Target, replicative DNA helicase from Vibrio (possibly a single domain): MATETMMKRKRSRLPPHSLEAEVNLLSGLLYNQTAWPELSSQLHRTLFYGQLHREVFDALAALFTFHREVSFQMLSDELRKRDADAQYYQLQELERYQINAASVTRYAEIVIERYQQREAWFAEHEGY

Starting antibody Fv, heavy and light variable domains: VH: QVQLVQSGAEVKKPGASVKVSCKASGYTFTEYDINWMRQAPGQGLEWMGWIDPEDGETTYADKFQGRVTFTLDTSISTAYMELSRLRSDDTAVYYCARFGGDEGGDAFAYWGQGTLVTVSS VL: DVVMTQSPLSLPVTLGQPASISCRSSQSLLDDNYDTQLHWYLQKPGQSPQLLIYLRSMRASGVPDRFSGSGSGTDFTLKISRVEAEDVGVYYCMQNVDDPATFGQGTKLEIK

The two are predicted to dock like this:
């Protein structure tokens, strides 16, 4: 997609997205893991604008397939296997956003809504 | 590596103009706006405006409207800031900066080294 | 214009001790994307500003984990868990929810 090229423009002229909501959603899924069965059918990697966020989501989804509980260390190890370990610094941000389950649902709604607006934006803005 | 390299220091008299250059490298120049800030000696930072290298659209802070002009030479990935009718209180270090994108959002993640402009009679 | 107010303006700190800097905005910094457009910079002596924290709490690439940002509404805080000698400089908060982008007055951190 053209998404990767578009991510490098200034935010006021970029496709709709919320990096803050994406981080909070991923942190919420890790620290309120009962939200995963509730939300997983609505979530896919392309909902995320941030490239690292897409890798984190893929890793979480893979780990939840085989494990009832997923730790930060397990996520870190999985990302390392996927050659995403060069960005350990940003993974530590996930620990700081330990949020409750109701907030996880709200951030998922924001991420999905921003994705829908982003898809409409691409349909309107040829050449991006 | 993203880099913004600015032109050297300038000494000007009141009433003159100055043109500061900002050469970008390490990324596709047309993908990000160039923002301009200044910092008077011992003072804080002040935003002057931005230019979009894709279409040349500009925004100037009200304080500088009518005195500042941003221009581009996309063939050499360079942005310019020209400030006219200089006064002694325009003495400052002038910076160009770029947004961070994926790893910085609308924060200024990359800054030029600064250009000191001294306006004295 | 959005007014950004920092406190304290001068912050002497003992090496190894925590430091905390407050920033208050005259209006909400939440943008149409639901992002909080509050950012923190460090300007070390003789250098250009460098980004520390963006979007209230997200650490910029290469910034040590002893730096953290928090806050909500109009009240924001930058914390340094253990001050090191390399942390000396002037800290600025900045908003970019509306043009013009505006900075706080700066907080000068120095080792006492």
């Amino acid at each position: 997609m053209a998404t990767e090229t578009m991510m490098k423009r200034k935010r006021s002229r970029l496709p709709p997205h919320s990096l803050e909501a994406e981080v909070n959603l991923l942190s919420g899924l890790l620290y309120n893991q009962t939200a995963w069965p509730e939300l997983s059918s609505q979530l896919h990697r392309t909902l995320f604008y941030g490239q690292l966020h897409r890798e984190v989501f893929d890793a979480l989804a893979a780990l939840f397939t085989f494990h009832r509980e997923v730790s930060f260390q397990m996520l870190s190890d999985e990302l390392r296997k996927r050659d995403a370990d060069a960005q350990y610094y940003q993974l530590q941000e996930l620990e700081r956003y330990q949020i409750n389950a109701a907030s996880v649902t709200r951030y998922a709604e924001i991420v999905i809504e921003r994705y829908q607006q982003r898809e409409a934006w691409f349909a309107e803005h040829e050449g991006y | 590596q993203v880099q913004l390299v600015q032109s050297g220091a300038e000494v000007k008299k009141p009433g003159a103009s100055v043109k500061v250059s900002c050469k970008a490298s390490g990324y596709t120049f047309t993908e990000y706006d160039i923002n301009w800030m200044r910092q008077a000696p011992g003072q804080g930072l002040e935003w002057m405006g931005w230019i979009d290298p894709e279409d040349g659209e500009t925004t100037y802070a009200d304080k500088f409207q009518g005195r500042v002009t941003f221009t581009l030479d996309t063939s050499i990935s360079t942005a310019y800031m020209e400030l006219s009718r200089l006064r002694s209180d325009d003495t400052a270090v002038y910076y160009c900066a770029r947004f961070g994108g994926d790893e910085g959002g609308d924060a200024f993640a990359y800054w030029g080294q600064g250009t000191l402009v001294t306006v004295s009679s | 214009d959005v007014v950004m107010t920092q406190s304290p303006l001068s912050l002497p700190v003992t090496l190894g001790q925590p430091a905390s800097i407050s920033c208050r905005s005259s209006q909400s910094l939440l943008d149409d994307n639901y992002d909080t457009q509050l950012h923190w910079y460090l300007q070390k002596p003789g250098q250009s500003p460098q980004l520390l924290i963006y979007l209230r709490s997200m650490r910029a690439s290469g910034v040590p984990d002893r730096f953290s940002g928090s806050g909500s509404g109009t009240d924001f805080t930058l914390k340094i868990s253990r001050v090191e000698a390399e942390d000396v400089g002037v800290y600025y908060c900045m908003q970019n929810v509306d043009d013009p982008a505006t900075f706080g007055q700066g907080t000068k951190l120095e080792i006492k």

The site comprised a basic target loop bearing Lys10, Arg11 and Arg13, the helix beginning at Leu19 and Glu20, and helical surfaces around Glu93 and Arg114. Initially, the heavy chain met the basic loop, CDR-L1 lay against Ser18, Glu20 and Arg114, and CDR-L2 reached from Leu19 to Tyr97. Antibody residues are labelled heavy or light throughout, all others belong to the target, and numbering is sequential along each chain. All structures and binding outcomes were computer predictions, not measurements.

Carrying heavy D33W/light N33Y, the binder was predicted to be impaired in binding relative to the starting design. Heavy Asp33 in CDR-H1 had only grazed the basic loop, whereas tryptophan packed along Lys10 to Arg13. In CDR-L1, light Tyr33 rested on Pro16 and Arg114 but lacked the asparagine's side-chain hydrogen bonds to Arg114 and the His17 backbone. That loss may have outweighed the added packing, although neither mutation was tested alone. Both were dropped.

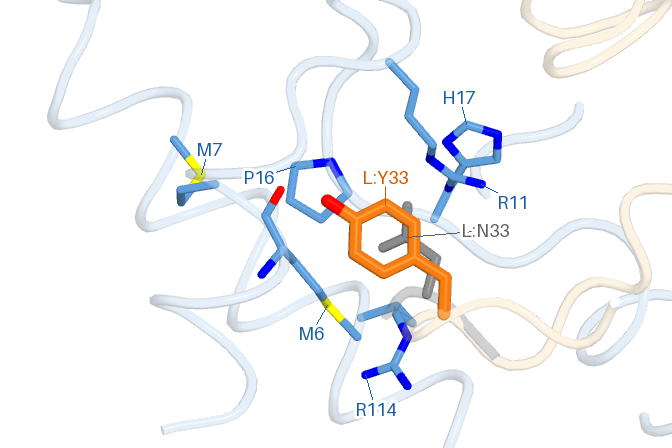
Light N33Y near target Pro16, His17 and Arg114, with the old side chain gray, the new one orange and target residues blue. Dashes in these pictures mark polar contacts in a single prediction; the discussion ignores those that don't recur across predictions.

In comparison to the starting design, the variant carrying heavy T30Q showed essentially no change in predicted affinity. Neither threonine nor glutamine at this CDR-H1 position held a lasting contact with the target, which probably explained the indifference. The starting design was retained.

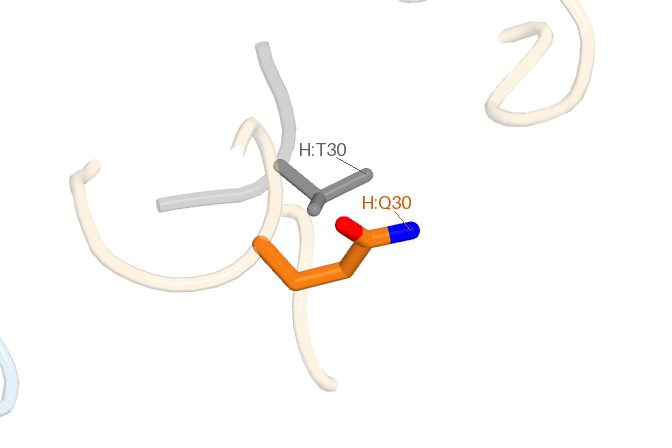
Heavy T30Q, with no target residue near enough to be drawn.

The sequence containing heavy E57M/light D35N was modelled to bind more tightly and became the best design so far. Light Asp35 in CDR-L1 had formed a salt bridge with Arg11 but sat close to the like charge of Glu20. Asparagine gave up the bridge, kept the Ser18 contacts and hydrogen-bonded to the backbone of His17 and Leu19 as well as Glu20. The pose shifted, bringing heavy Tyr32 onto Leu14, and heavy Asp33 and heavy Trp50 onto Arg13. Relief of charge repulsion was a plausible cause. Heavy position 57 in CDR-H2 had no persistent contact before or after, but its contribution could not be excluded.

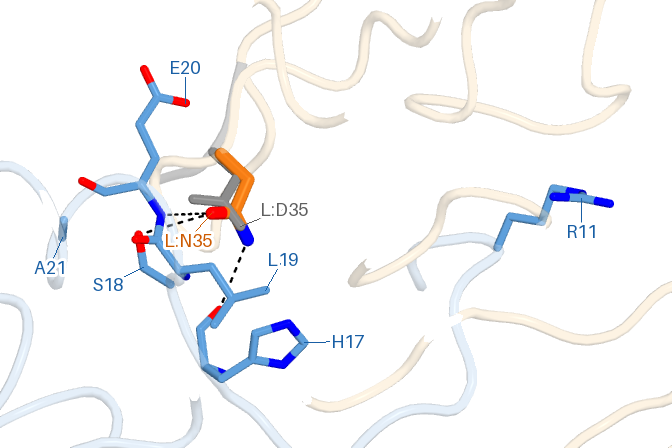
Light D35N with target Arg11, His17, Ser18, Leu19 and Glu20.

Introduced into this double mutant, heavy G104V produced weaker predicted binding and was discarded. Like the glycine, the CDR-H3 valine merely brushed Leu19. Elsewhere, the recently acquired packing on Arg13 and Leu14 gave way to polar contacts with Arg13, including a salt bridge from heavy Glu54. A branched residue may have restricted a loop conformation that glycine allowed.

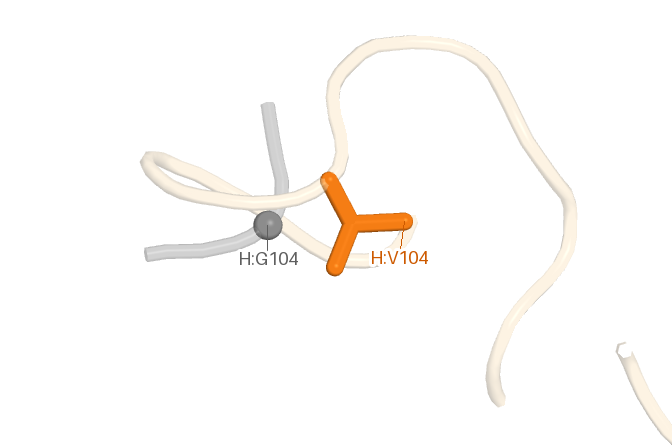
Heavy G104V, with no target residue within drawing range.

Light D32E appeared detrimental to computed binding and was not kept. The CDR-L1 aspartate had made only glancing contact with Arg114, while the longer glutamate packed against Lys10. Heavy Tyr32 and heavy Phe99 lost their packing on Leu14, as did heavy Trp50 on Arg13. New polar contacts to Arg13 and Tyr49 apparently did not compensate.

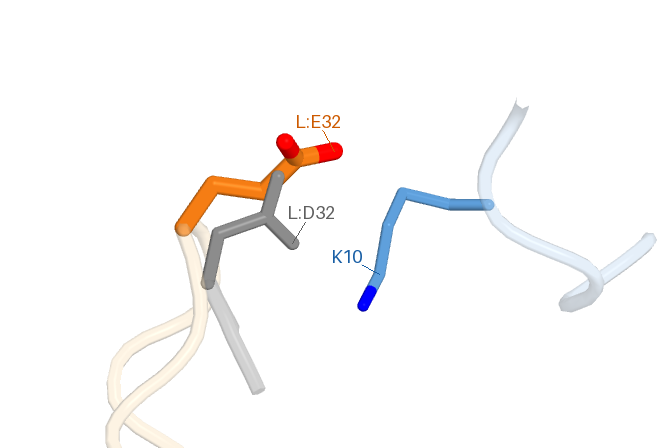
Light D32E beside target Lys10.

Under heavy D102S, predicted affinity went up, and this variant became the best design so far. The CDR-H3 aspartate had packed against Tyr49. Serine preserved that contact, extended it to Gly50 and formed a backbone-to-backbone hydrogen bond with Gln51. The smaller, neutral side chain probably let the two main chains approach closely enough to pair.

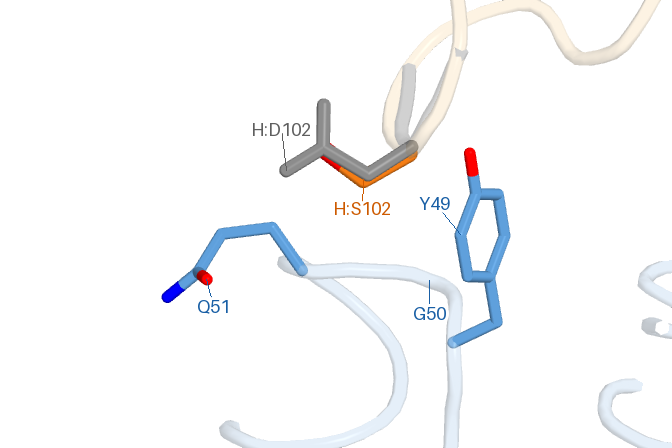
Heavy D102S with target Tyr49, Gly50 and Gln51.

With light Y34L, the binder was impaired in modelled binding relative to the best design so far. The CDR-L1 tyrosine had packed against Ile110 while its backbone hydrogen-bonded to Ser18. Leucine only skimmed both, and neighbouring light Asn33 also lost its backbone bond to Ser18. The aromatic ring seemed to help seat the loop, and tyrosine was retained.

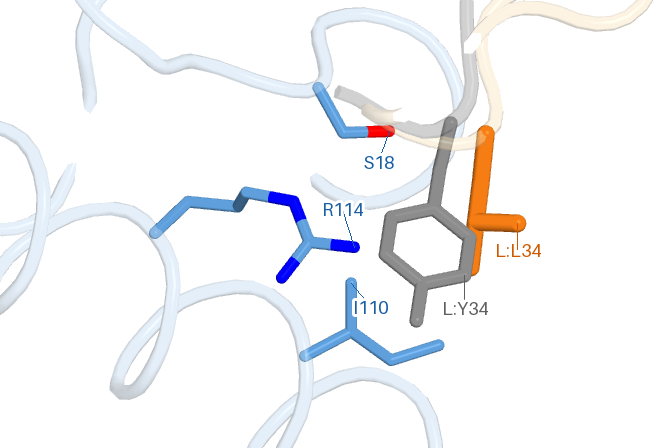
Light Y34L with target Ser18, Ile110 and Arg114.

Compared with the best design so far, the variant carrying heavy G101I showed a large loss of predicted affinity and was rejected. This CDR-H3 glycine had lain lightly against Leu14, Leu19 and Tyr49, and isoleucine gained no firm contact in its place. The pose moved, and heavy-chain packing on Arg13 and Leu14 was again lost as heavy Glu54 paired with Arg13. The loop may have had no room for a bulky side chain here.

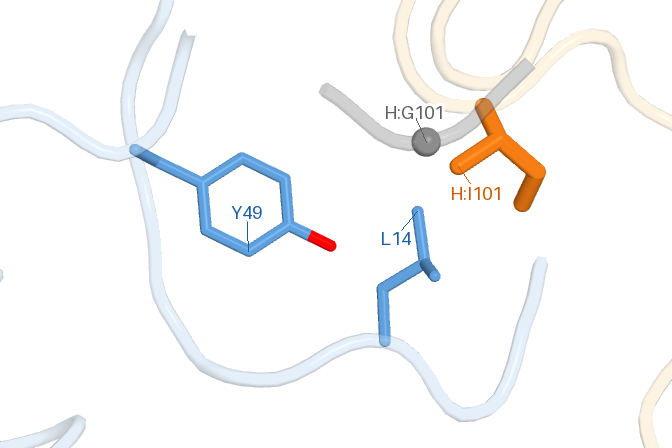
Heavy G101I with target Leu14 and Tyr49.

The sequence containing heavy G105R/light S57W was predicted to bind more loosely than the best design so far. In CDR-H3, arginine replaced faint glycine contacts with packing on Leu14 and a hydrogen bond to His17. In CDR-L2, tryptophan exchanged the serine's hydrogen bond to Tyr97 for packing on Val23, Glu93 and Tyr97. These local gains came with a shifted pose that took heavy Tyr32 off Leu14 and cost packing on Arg13. Either large residue could have been responsible, and neither was carried forward.

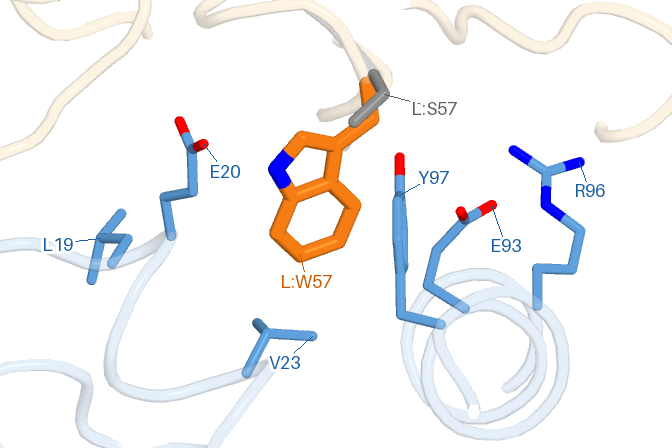
Light S57W with target residues including Val23, Glu93, Arg96 and Tyr97.

Heavy D106N produced tighter computed binding and was added to the best design so far. The CDR-H3 aspartate had hydrogen-bonded to Ser12, whereas asparagine only grazed Arg13, Leu14 and His17. Heavy Asp52 lost its salt bridge with Arg13, and light Tyr34 gained a hydrogen bond to Tyr107. These contacts did not readily explain the improvement.

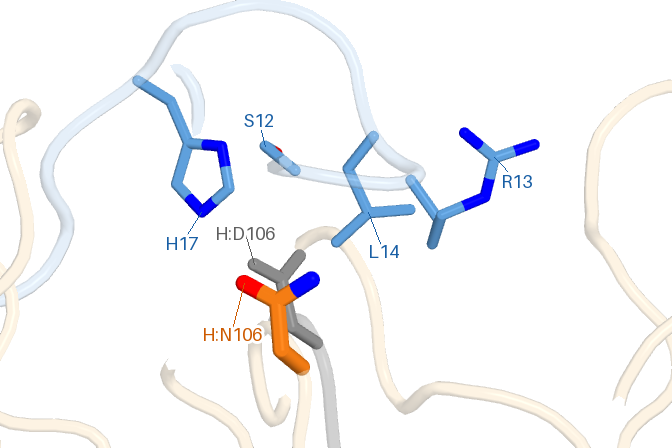
Heavy D106N with target Ser12, Arg13, Leu14 and His17.

On that background, light N33Q appeared largely inconsequential for predicted binding and was not adopted. Glutamine kept the packing and backbone hydrogen bond to Arg114. It lost the asparagine's side-chain bond to Arg114 and backbone bond to Ser18, but packed on Pro16 and bonded to the His17 backbone. The longer amide seemed to make a roughly even trade.

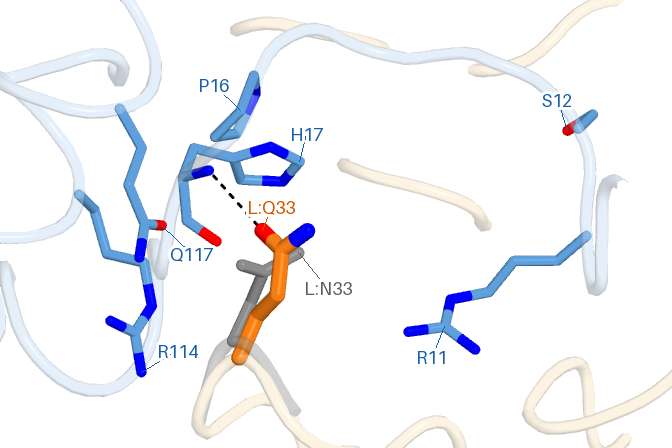
Light N33Q with target residues including Pro16, His17 and Arg114.

Under light N33T, modelled affinity fell far below that of the best design so far, and asparagine stayed. Threonine lost the same hydrogen bonds as glutamine had, without the replacements. Next door, light Tyr34 lost its contacts with Ala21 and Tyr107. Together with the tyrosine and glutamine variants, this suggested that light position 33 suited an amide able to reach a hydrogen-bonding partner.

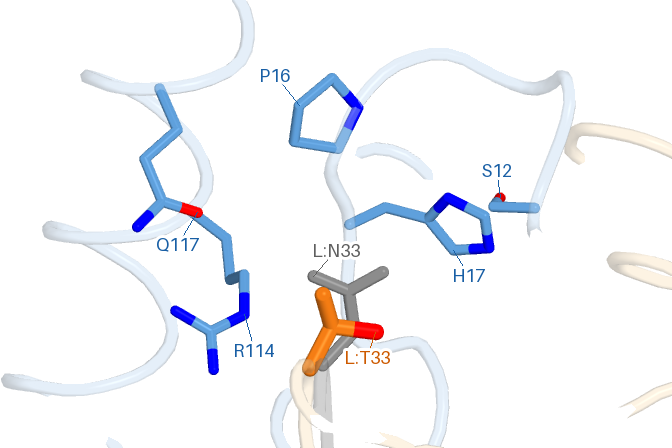
Light N33T with target Ser12, Pro16, His17, Arg114 and Gln117.

Carrying light Y34G/M58L, the binder was impaired in predicted binding relative to the best design so far, and both mutations were set aside. Glycine forfeited the tyrosine's packing on Glu20, Ala21, Tyr107 and Ile110, along with its hydrogen bonds to Ser18 and Tyr107. In CDR-L2, leucine kept the methionine's contacts with Leu19 and Val23 but not Glu20. Removal of the ring was a plausible cause given light Y34L, although this variant did not separate the two effects.

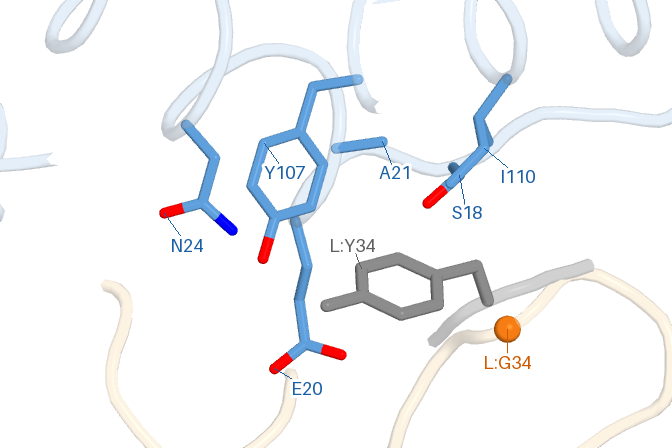
Light Y34G with target residues including Glu20, Ala21, Tyr107 and Ile110.

In comparison to the best design so far, the variant carrying heavy G105M/light R59L showed a large loss of computed affinity and was not kept. Light Arg59 in CDR-L2 had packed on Tyr89 and formed a salt bridge with Glu93, despite the nearby positive charge of Arg96. Leucine held no stable contact. Heavy Met105 packed on His17, which glycine had only brushed, but the pose shifted and packing on Arg13 and Leu14 diminished. The lost salt bridge, added bulk in CDR-H3 or both may have contributed.

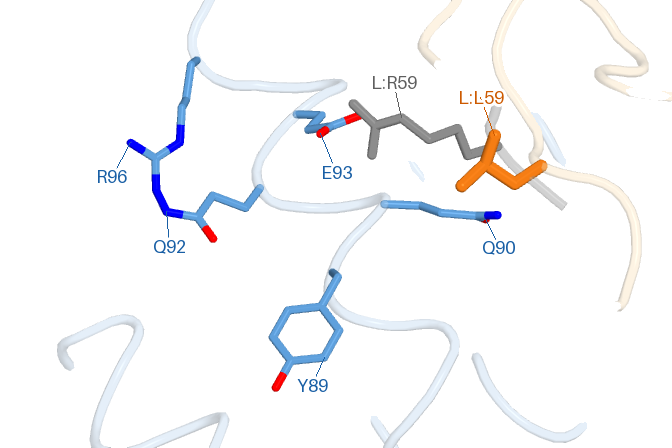
Light R59L with target residues including Tyr89, Glu93 and Arg96.

The best design overall combined heavy E57M/D102S/D106N with light D35N. It was predicted to bind far better than the starting design, and its interface was modelled with confidence.

Final sequence: VH: QVQLVQSGAEVKKPGASVKVSCKASGYTFTEYDINWMRQAPGQGLEWMGWIDPEDGMTTYADKFQGRVTFTLDTSISTAYMELSRLRSDDTAVYYCARFGGSEGGNAFAYWGQGTLVTVSS VL: DVVMTQSPLSLPVTLGQPASISCRSSQSLLDDNYNTQLHWYLQKPGQSPQLLIYLRSMRASGVPDRFSGSGSGTDFTLKISRVEAEDVGVYYCMQNVDDPATFGQGTKLEIK

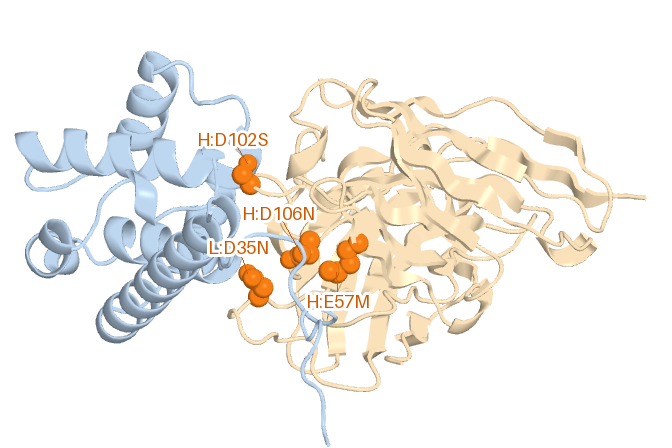
The whole final complex, with the target pale blue, the binder pale orange and side chains that differ from the start as orange spheres.

Against this target, the predictions favoured a CDR-L1 closely hydrogen-bonded to the stretch from His17 to Glu20 and to Arg114. That meant an amide at light 33, tyrosine at light 34 against Tyr107 and Ile110, and probably neutral asparagine at light 35, which was tested only alongside heavy E57M. The favoured interface also kept light Thr36 and light Arg56 on Glu20, light Arg59 on Glu93, and hydrophobic light Leu55 and light Met58 on Leu19. In CDR-H3, the predictions preferred a small neutral serine at heavy 102, asparagine over aspartate at heavy 106, and glycine at heavy 101, heavy 104 and, less certainly, heavy 105. They argued against removing the light Tyr34 ring, placing threonine at light 33, lengthening light Asp32 or putting bulk at those glycines. Above all, new local contacts did not improve predicted binding when they came at the expense of the aromatic packing by heavy Tyr32, heavy Trp50 and heavy Phe99 on Arg13 and Leu14.